# Interface substitutions in an antibody Fv designed against a Bacillaceae glyoxalase/bleomycin resistance protein/dioxygenase

Target sequence: MVLKRLDTVCLMVKDIERAGCWYEKSLDLKEVFRGNGYRVLAPEAGGVPITLEEGVPESGGSYPIFFVENAEQVHDALKQRGVKTSAVQTDKDNRFFDFWDPDGNRMQVCYYIE

Starting Fv: VH: DVQLQESGPSLVKPSQTLSLTCSVTGDSITGGLWSWIRKFPGNRLEYMGFVLNGWKIKYNPSLKSRISITRDTSKNQYYLDLNSVTTEDTATYYCANLVDDYWGQGTLVTVSA VL: DIVLTQSPATLSVTPGNSVSLSCRASQSVSDAVHWYQQKSHESPRLLIKYASQSISGIPSRFSGSGSGTDFTLSINSVETEDFGMYFCQQSFDMQITFGGGTKLEIK

In silico complex, binder last:
Amino acid sequence: MVLKRLDTVCLMVKDIERAGCWYEKSLDLKEVFRGNGYRVLAPEAGGVPITLEEGVPESGGSYPIFFVENAEQVHDALKQRGVKTSAVQTDKDNRFFDFWDPDGNRMQVCYYIE
Amino acid sequence: DVQLQESGPSLVKPSQTLSLTCSVTGDSITGGLWSWIRKFPGNRLEYMGFVLNGWKIKYNPSLKSRISITRDTSKNQYYLDLNSVTTEDTATYYCANLVDDYWGQGTLVTVSA
Amino acid sequence: DIVLTQSPATLSVTPGNSVSLSCRASQSVSDAVHWYQQKSHESPRLLIKYASQSISGIPSRFSGSGSGTDFTLSINSVETEDFGMYFCQQSFDMQITFGGGTKLEIK
Repeated sequence: MVLKRLDTVCLMVKDIERAGCWYEKSLDLKEVFRGNGYRVLAPEAGGVPITLEEGVPESGGSYPIFFVENAEQVHDALKQRGVKTSAVQTDKDNRFFDFWDPDGNRMQVCYYIE
Repeated sequence: DVQLQESGPSLVKPSQTLSLTCSVTGDSITGGLWSWIRKFPGNRLEYMGFVLNGWKIKYNPSLKSRISITRDTSKNQYYLDLNSVTTEDTATYYCANLVDDYWGQGTLVTVSA
Repeated sequence: DIVLTQSPATLSVTPGNSVSLSCRASQSVSDAVHWYQQKSHESPRLLIKYASQSISGIPSRFSGSGSGTDFTLSINSVETEDFGMYFCQQSFDMQITFGGGTKLEIK
């Protein structure tokens, strides 16, 4: 048995139409596919896409983390767009902050020197 | 502006491999959905396959045993290889991004002895 | 595999008249049907996305409707520049297929 790759991350949203719009406008993701009760949105730079699924959102233990080139700049941009964020934090090798979609799905931005 | 351009041979012999290149300028192929589509002499379009977000690849099942789509992000190009061609593979081949509605101009490939 | 069946195969029309083109899917594809125009010696271009959503730069005489299995592209007051091939395409459930096309020609 071989797990080939992480194919997508699924997030539950209350209203697929409104959530799709929010992810495109607030996070600059682009919808690439639609199915019954779901939409697949991809970061413009590439990588694992996000799948939005209509249902009951849960504040769970797992959350996606997006790597960025500049955490402070992305933090400022998200705040200017009205996105709920934590403060930018630093641990040993990382700069990071949390943010949430309108349904309360937790996500994180990180930067570290590659 | 985004431009796509197909390049490769215009004539291929039966049983050989048809190899085409799509060169993309104005956008990066590491994100988005990048496709190969062909148009047969009767004006029928056939979707051949895509690469999504630089790594997920999916093929038309009817071609799966013969098709390969690959990419080179340093050149911003993606490729089509179609093995074991027959005269039924004669078509105009397009590279395209269907989500953003970007298309190459198409290249006619004739498969003939 | 999701098959899209377009009808009629050829539609002859006098400029100024209105027409409707049909696309039927072999199973429900929700609203994930898109319409393309391809004129002679040109690449296809997108007219309508997701059954009925308009595209910037496309004349308003083009409109779309339908969901599930039955979809329609409508052209109000056909102009001479509208003649050519029309294709529907579906993108439901990570699958992509095209319809067989409808040729719109001058009567």

The site comprised target strand residues Lys30 to Gly35, Tyr38, Val40 and Ala42, with loop residues Arg5, Asp7, Asn36, Ala45 to Gly47 and Pro49. It offered a hydrophobic patch at Val32 and Phe33, bordered by charged side chains. Residues are numbered sequentially along each chain, not by an antibody scheme.

All structures and substitution effects were inferred from computational predictions, not measured. Each mutant was compared with the parent, the best design at that point, and its substitutions were carried forward only where stated.

## Mutant 1

Heavy-chain Phe50Met with light-chain Phe92Gly scored below the starting design. In the parent, heavy-chain Phe50 lay against target Phe33, and light-chain Phe92 covered target Gly35 and Asn36. The mutant could not be placed reliably. Removing both rings probably reduced packing, although their contributions could not be separated.

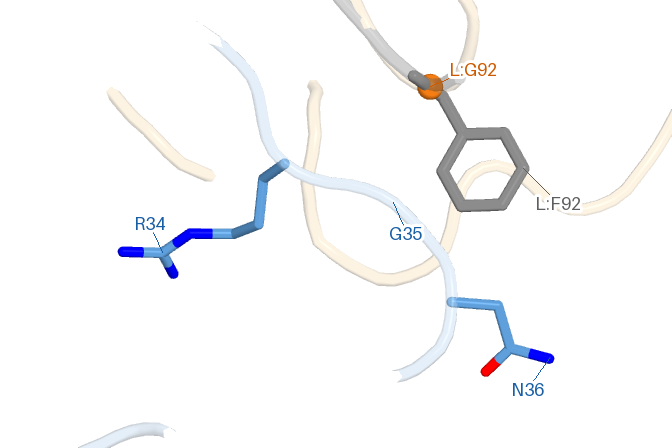
Light-chain Phe92Gly is overlaid on the parent's pose, with the old residue gray, the new orange, and target Arg34, Gly35 and Asn36 blue. These views use one predicted model apiece and draw its polar contacts as dashes; only those that persist from model to model count as bonds in the text.

## Mutant 2

The predicted effect of heavy-chain Leu33Phe and light-chain Met94Lys was negative. Both original side chains had packed against target Phe33, and no dependable complex emerged for their replacements. Lysine may have brought a poorly solvated charge to this hydrophobic patch, while the larger phenylalanine may have crowded it.

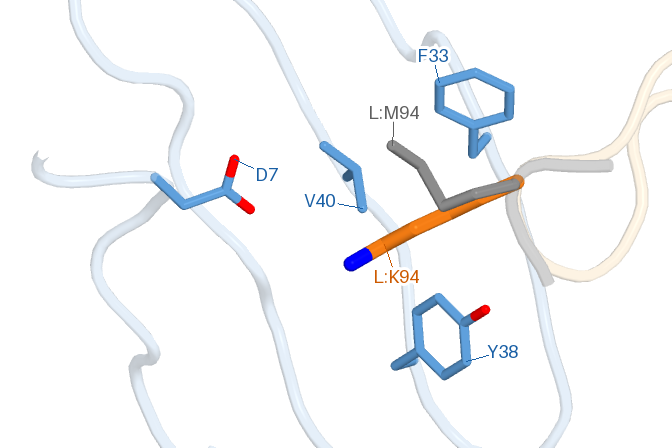
Light-chain Met94Lys is shown with target Asp7, Phe33, Tyr38 and Val40.

## Mutant 3

Heavy-chain Asp100Trp with light-chain Asp93Leu greatly underperformed the parent in silico. Heavy-chain Asp100 had formed a salt bridge with target Lys30, while light-chain Asp93 had hydrogen-bonded to target Tyr38 and, backbone to backbone, to Arg34. The mutant's orientation was uncertain, but tryptophan cannot form a salt bridge, which plausibly explained part of the loss.

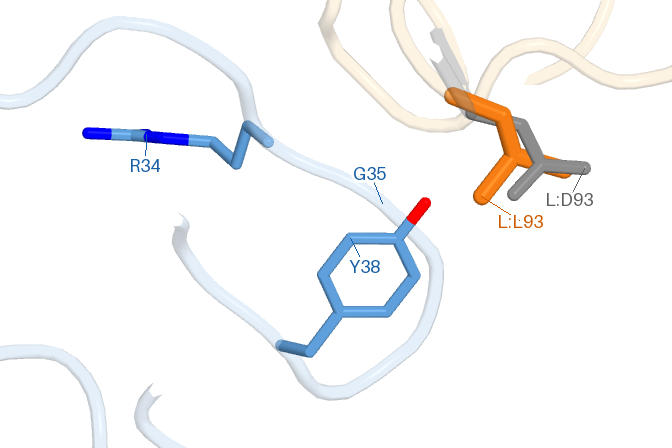
Light-chain Asp93Leu is overlaid on the parent's pose beside target Arg34, Gly35 and Tyr38.

## Mutant 4

Predicted binding was much weaker with heavy-chain Trp55Ser and light-chain Met94Val. The tryptophan had spanned target Arg5, Asp7 and Gly47 to Pro49, hydrogen-bonding to the Gly47 backbone, and the methionine had reached target Phe33. Both replacements were shorter and may have left these surfaces uncovered, though no reliable structure confirmed this.

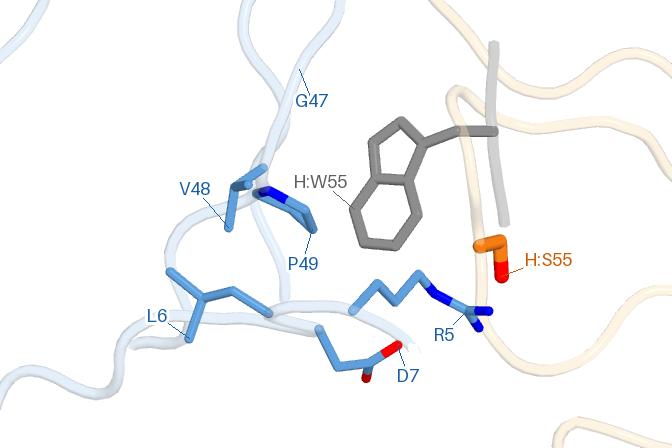
Heavy-chain Trp55Ser is overlaid on the parent's pose near target Arg5, Asp7 and Gly47 to Pro49.

## Mutant 5

Heavy-chain Gly32Asn with light-chain Met94Tyr outperformed the parent in silico, and both were carried forward. Light-chain Tyr94 kept the contact with target Phe33 and extended to Val40. Heavy-chain Asn32 grazed target Pro43 and Glu44, whereas glycine had made no consistent contact. Elsewhere, heavy-chain Asn53 gained packing against target Gly47, and heavy-chain Lys56 no longer sat near the like charge of target Arg5. Broader aromatic coverage of the hydrophobic patch was a plausible contributor, but neither substitution was tested alone.

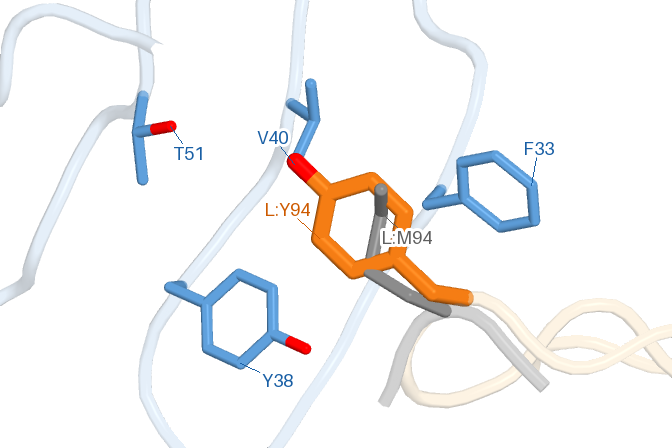
Light-chain Met94Tyr is shown with target Phe33, Tyr38, Val40 and Thr51.

## Mutant 6

Light-chain Ser30Asp and Ser91Asn together scored about level with the parent and were not retained. Light-chain Ser91 had only brushed target Phe33 and Arg34, whereas asparagine packed against Phe33 and hydrogen-bonded to the Val32 and Arg34 backbones. Light-chain position 30, previously without a stable contact, just reached target Gly35. The added contacts brought no predicted gain, perhaps because desolvating polar groups offset them.

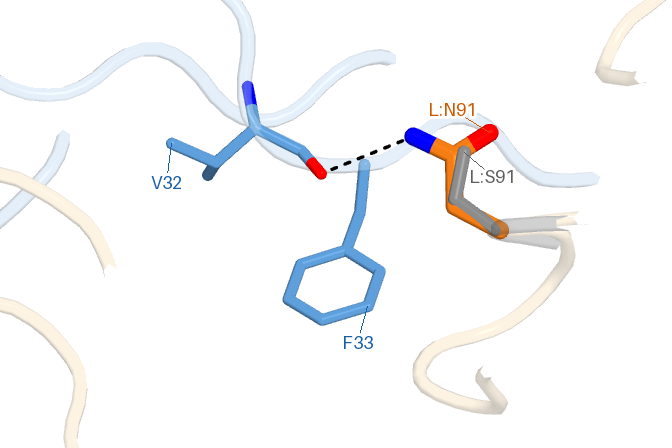
Light-chain Ser91Asn is shown beside target Val32 and Phe33.

## Mutant 7

Heavy-chain Phe50Leu and Leu52Ile had a strongly negative predicted effect. The original residues had rested against target Phe33 and Val32, respectively, and the mutant lacked a well-defined binding mode. Because both substitutions preserved hydrophobicity, the result suggested that shape mattered, whether through loss of the flat ring or isoleucine's branching near the backbone.

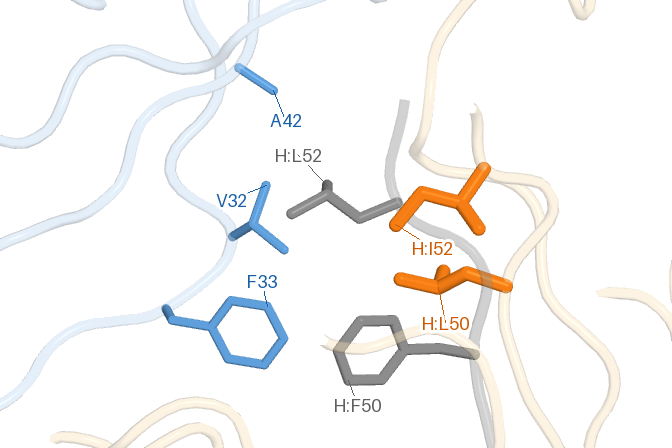
Heavy-chain Phe50Leu and Leu52Ile are shown with target Val32, Phe33 and Ala42.

## Mutant 8

With heavy-chain Trp55His and light-chain Ser91Lys, predicted binding was stronger, and this mutant became the parent. Light-chain Lys91 replaced serine's glancing contacts with packing against target Phe33 and a hydrogen bond to the Val32 backbone, roles suited to its long aliphatic chain and terminal amine. Heavy-chain His55 only skimmed target Arg5, where tryptophan had packed against Arg5 and Asp7. Contacts did not fully explain the gain, since light-chain Asn91 had made similar ones in mutant 6 without benefit.

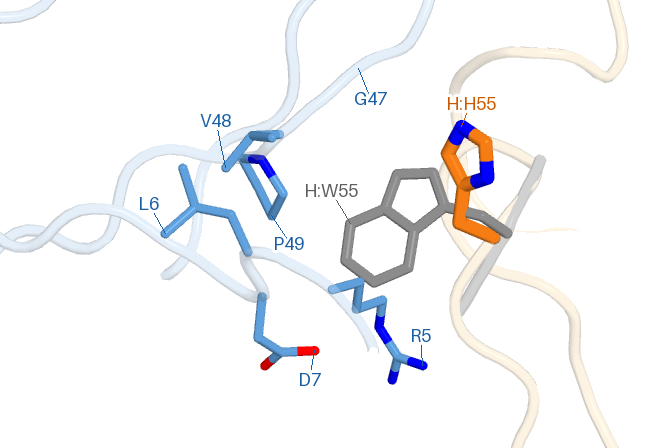
Heavy-chain Trp55His is shown near target Arg5, Asp7 and Gly47 to Pro49.

## Mutant 9

Heavy-chain Leu33Tyr with light-chain Tyr94Lys scored far below the parent. Both positions had contacted target Phe33, and the new contacts could not be assigned with confidence. As in mutant 2, a larger ring was paired with a lysine, so crowding and charge burial remained alternative, or joint, explanations.

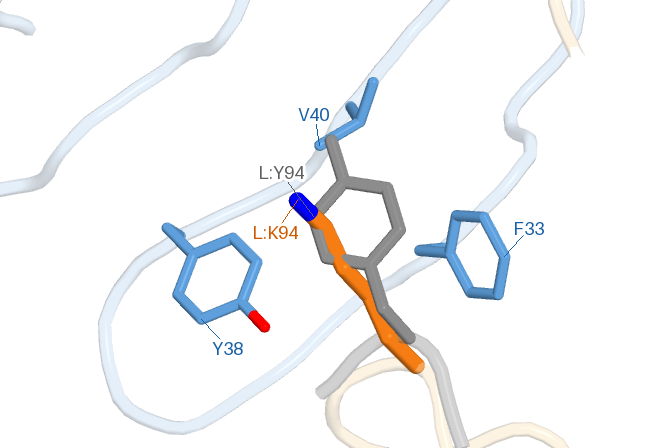
Light-chain Tyr94Lys is shown with target Phe33, Tyr38 and Val40.

## Mutant 10

Light-chain Phe92Arg and Asp93Arg made predicted binding much weaker. The phenylalanine had lain across target Arg34 to Asn36, and the aspartate had hydrogen-bonded to target Tyr38 and the Arg34 backbone. No trustworthy arrangement was obtained for the mutant. Adjacent arginines may have been repelled by target Arg34, compounding the loss of aromatic packing.

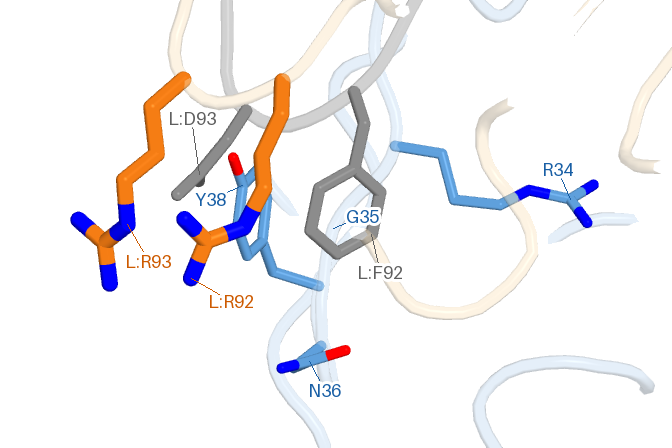
Light-chain Phe92Arg and Asp93Arg are shown beside target Arg34 to Asn36 and Tyr38.

## Mutant 11

The predicted effect of heavy-chain Asn32Val with light-chain Asp93Met was roughly neutral, and the parent was kept. The new valine packed against target Lys30 and Val32, which asparagine had only grazed. Methionine preserved the backbone hydrogen bond to target Arg34 but not the bond to Tyr38, and light-chain Lys91 lost its bond to target Val32. Either the lost bonds contributed little or the added packing compensated.

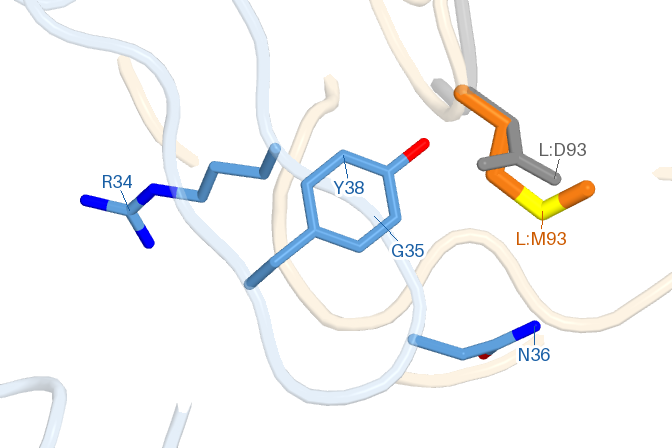
Light-chain Asp93Met is shown with target Arg34 to Asn36 and Tyr38.

## Mutant 12

Light-chain Asp31Arg with Tyr94Arg underperformed the parent by a wide margin in silico. The aspartate had formed a salt bridge with target Arg34, and the tyrosine had covered target Phe33 and Val40. Although the mutant's placement was unresolved, charge reversal probably turned attraction into repulsion, and the second arginine may have been ill suited to the hydrophobic patch.

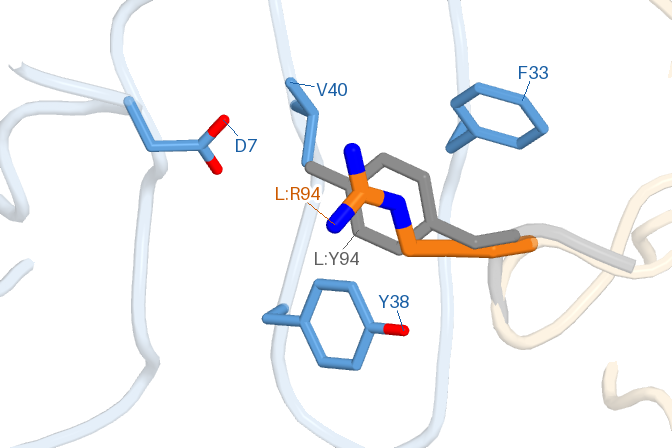
Light-chain Tyr94Arg is shown near target Asp7, Phe33, Tyr38 and Val40.

## Mutant 13

Light-chain Tyr50Gly and Tyr94Ser had a negative predicted effect. Light-chain Tyr50 had hydrogen-bonded to target Glu31 and packed against Arg34, whereas glycine made no lasting contact. Serine still met target Phe33 but no longer reached Val40. Light-chain Lys91 also lost its bond to target Val32, and light-chain Asp31 approached the like-charged target Glu17. These changes apparently outweighed new packing between heavy-chain Lys56 and target Arg5.

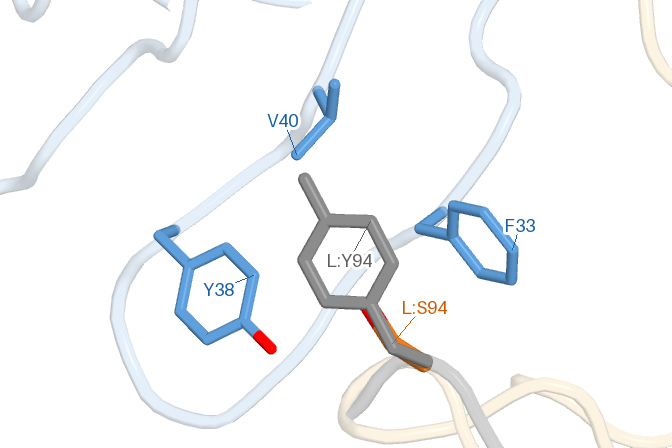
Light-chain Tyr94Ser is shown with target Phe33, Tyr38 and Val40.

## Mutant 14

Heavy-chain Phe50Arg with light-chain Asp93Asn scored below the parent. Direct contacts did not explain this: arginine still lay against target Phe33, and asparagine kept the hydrogen bonds to target Arg34 and Tyr38. Elsewhere, heavy-chain Asp100 lost packing against target Lys30 and neared Glu44, heavy-chain Asn53 left target Gly46, and light-chain Lys91 lost its bond to target Val32. A charge beside target Phe33 may have disturbed the wider interface.

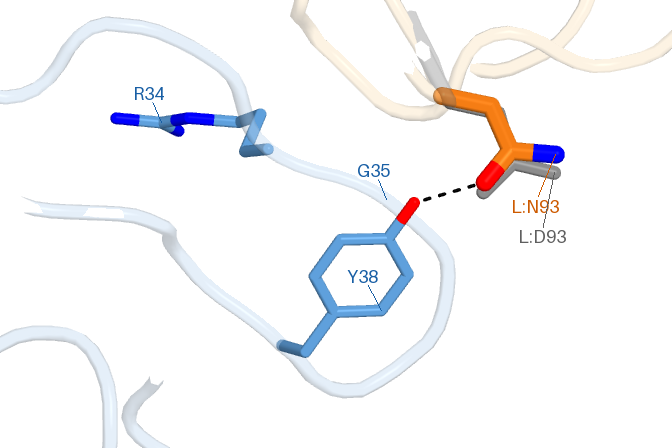
Light-chain Asp93Asn is shown beside target Arg34, Gly35 and Tyr38.

## Mutant 15

Heavy-chain Leu33Val and Leu52Phe scored above the parent and were carried forward. Heavy-chain Leu52 had contacted only target Val32, whereas phenylalanine also reached Phe33, Ala42 and Pro49. The valine kept leucine's contact with target Phe33 and added Val32. Heavy-chain His55 gained a hydrogen bond to target Arg5, although heavy-chain Asn53 and light-chain Lys91 and Phe92 each lost some packing. The smaller residue may have made room for the ring to fill the hydrophobic patch, but their effects were not isolated.

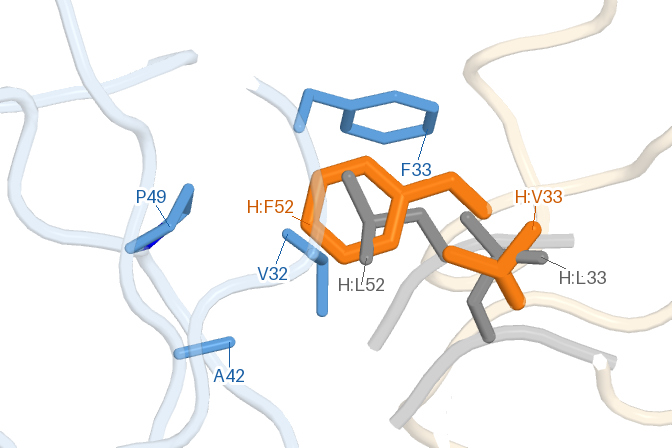
Heavy-chain Leu33Val and Leu52Phe are shown with target Val32, Phe33, Ala42 and Pro49.

## Mutant 16

Predicted binding was weaker after light-chain Tyr50Trp and Phe92Ser. Tryptophan packed against target Glu31 and Arg34 but lacked tyrosine's hydrogen bond to Glu31. Serine made only marginal contact with target Arg34 and Gly35, where phenylalanine had covered Gly35 and Asn36. Loss of the phenolic hydroxyl, the phenylalanine ring or both could have accounted for the decline.

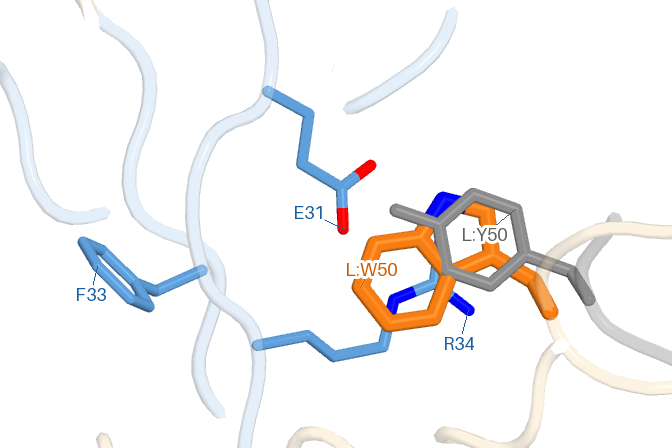
Light-chain Tyr50Trp is shown with target Glu31, Phe33 and Arg34.

## Mutant 17

Heavy-chain Val99Thr with light-chain Ala32Arg markedly underperformed the parent in silico. The valine had packed against target Lys30 and Val32, and the alanine against target Arg34. The mutant complex was too uncertain to interpret. Arginine probably brought bulk and like charge close to target Arg34, while threonine added a hydroxyl to a largely nonpolar contact.

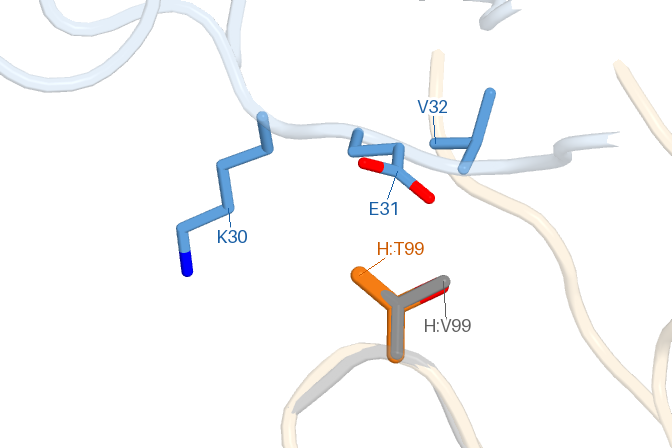
Heavy-chain Val99Thr is overlaid on the parent's pose beside target Lys30, Glu31 and Val32.

## Mutant 18

For heavy-chain Val33Arg and Phe52Leu, the predicted effect was strongly negative. Both positions retained target Val32 but lost Phe33, and leucine also fell short of Ala42 and Pro49. Heavy-chain Asn53 and His55 lost their hydrogen bonds to target Gly47 and Arg5, respectively, despite some new packing elsewhere. Since earlier parents had accommodated this leucine, placing arginine at the hydrophobic patch probably added to the cost of removing the ring.

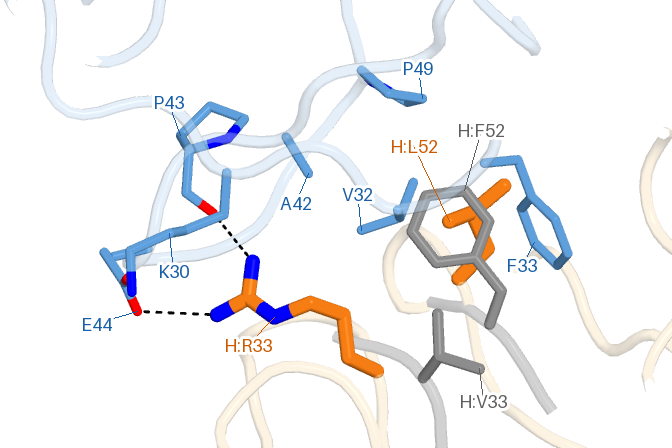
Heavy-chain Val33Arg and Phe52Leu are shown with target residues including Val32, Phe33, Ala42 and Pro49.

## Final design and target preferences

Mutant 15 was the best design overall: VH: DVQLQESGPSLVKPSQTLSLTCSVTGDSITGNVWSWIRKFPGNRLEYMGFVFNGHKIKYNPSLKSRISITRDTSKNQYYLDLNSVTTEDTATYYCANLVDDYWGQGTLVTVSA VL: DIVLTQSPATLSVTPGNSVSLSCRASQSVSDAVHWYQQKSHESPRLLIKYASQSISGIPSRFSGSGSGTDFTLSINSVETEDFGMYFCQQKFDYQITFGGGTKLEIK

It carried heavy-chain Gly32Asn, Leu33Val, Leu52Phe and Trp55His, with light-chain Ser91Lys and Met94Tyr. It scored far above the starting design, and its interface was predicted with moderate confidence.

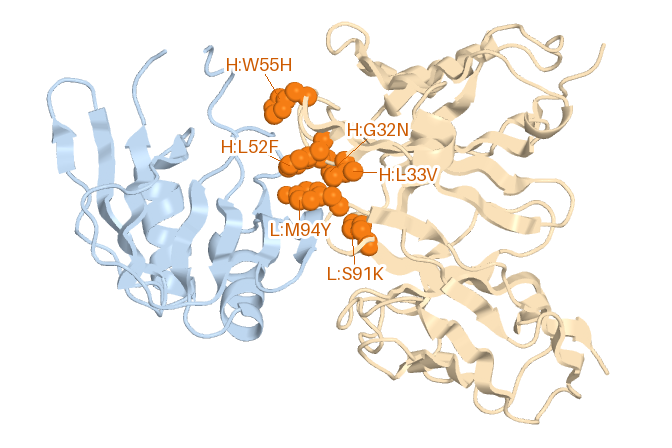
The final complex is shown with the target pale blue, the Fv pale orange and side chains differing from the start as orange spheres.

Because substitutions were paired, preferences at single positions remained inferences. The predictions chiefly favored closely fitted hydrophobic packing around target Val32 and Phe33: phenylalanines at heavy-chain 50 and 52, compact valines at heavy-chain 33 and 99, and tyrosine at light-chain 94, which finally lay against target Phe33 and Tyr38.

Around this core, they favored keeping heavy-chain Asp100 and light-chain Asp31 opposite target Lys30 and Arg34, light-chain Tyr50 bonded to target Glu31, a small residue at light-chain 32, and a ring at light-chain 92 over target Gly35 and Asn36. Heavy-chain His55 and light-chain Lys91, hydrogen-bonded to target Arg5 and the Val32 backbone, were favored as a pair, while light-chain 93 tolerated methionine with its backbone bond intact. The predictions disfavored shrinking aromatic contact residues to glycine or serine, adding a ring at heavy-chain 33, and placing positive charge at heavy-chain 33 or 50, at light-chain 94, or beside target Arg34 at light-chain 31, 32, 92 or 93.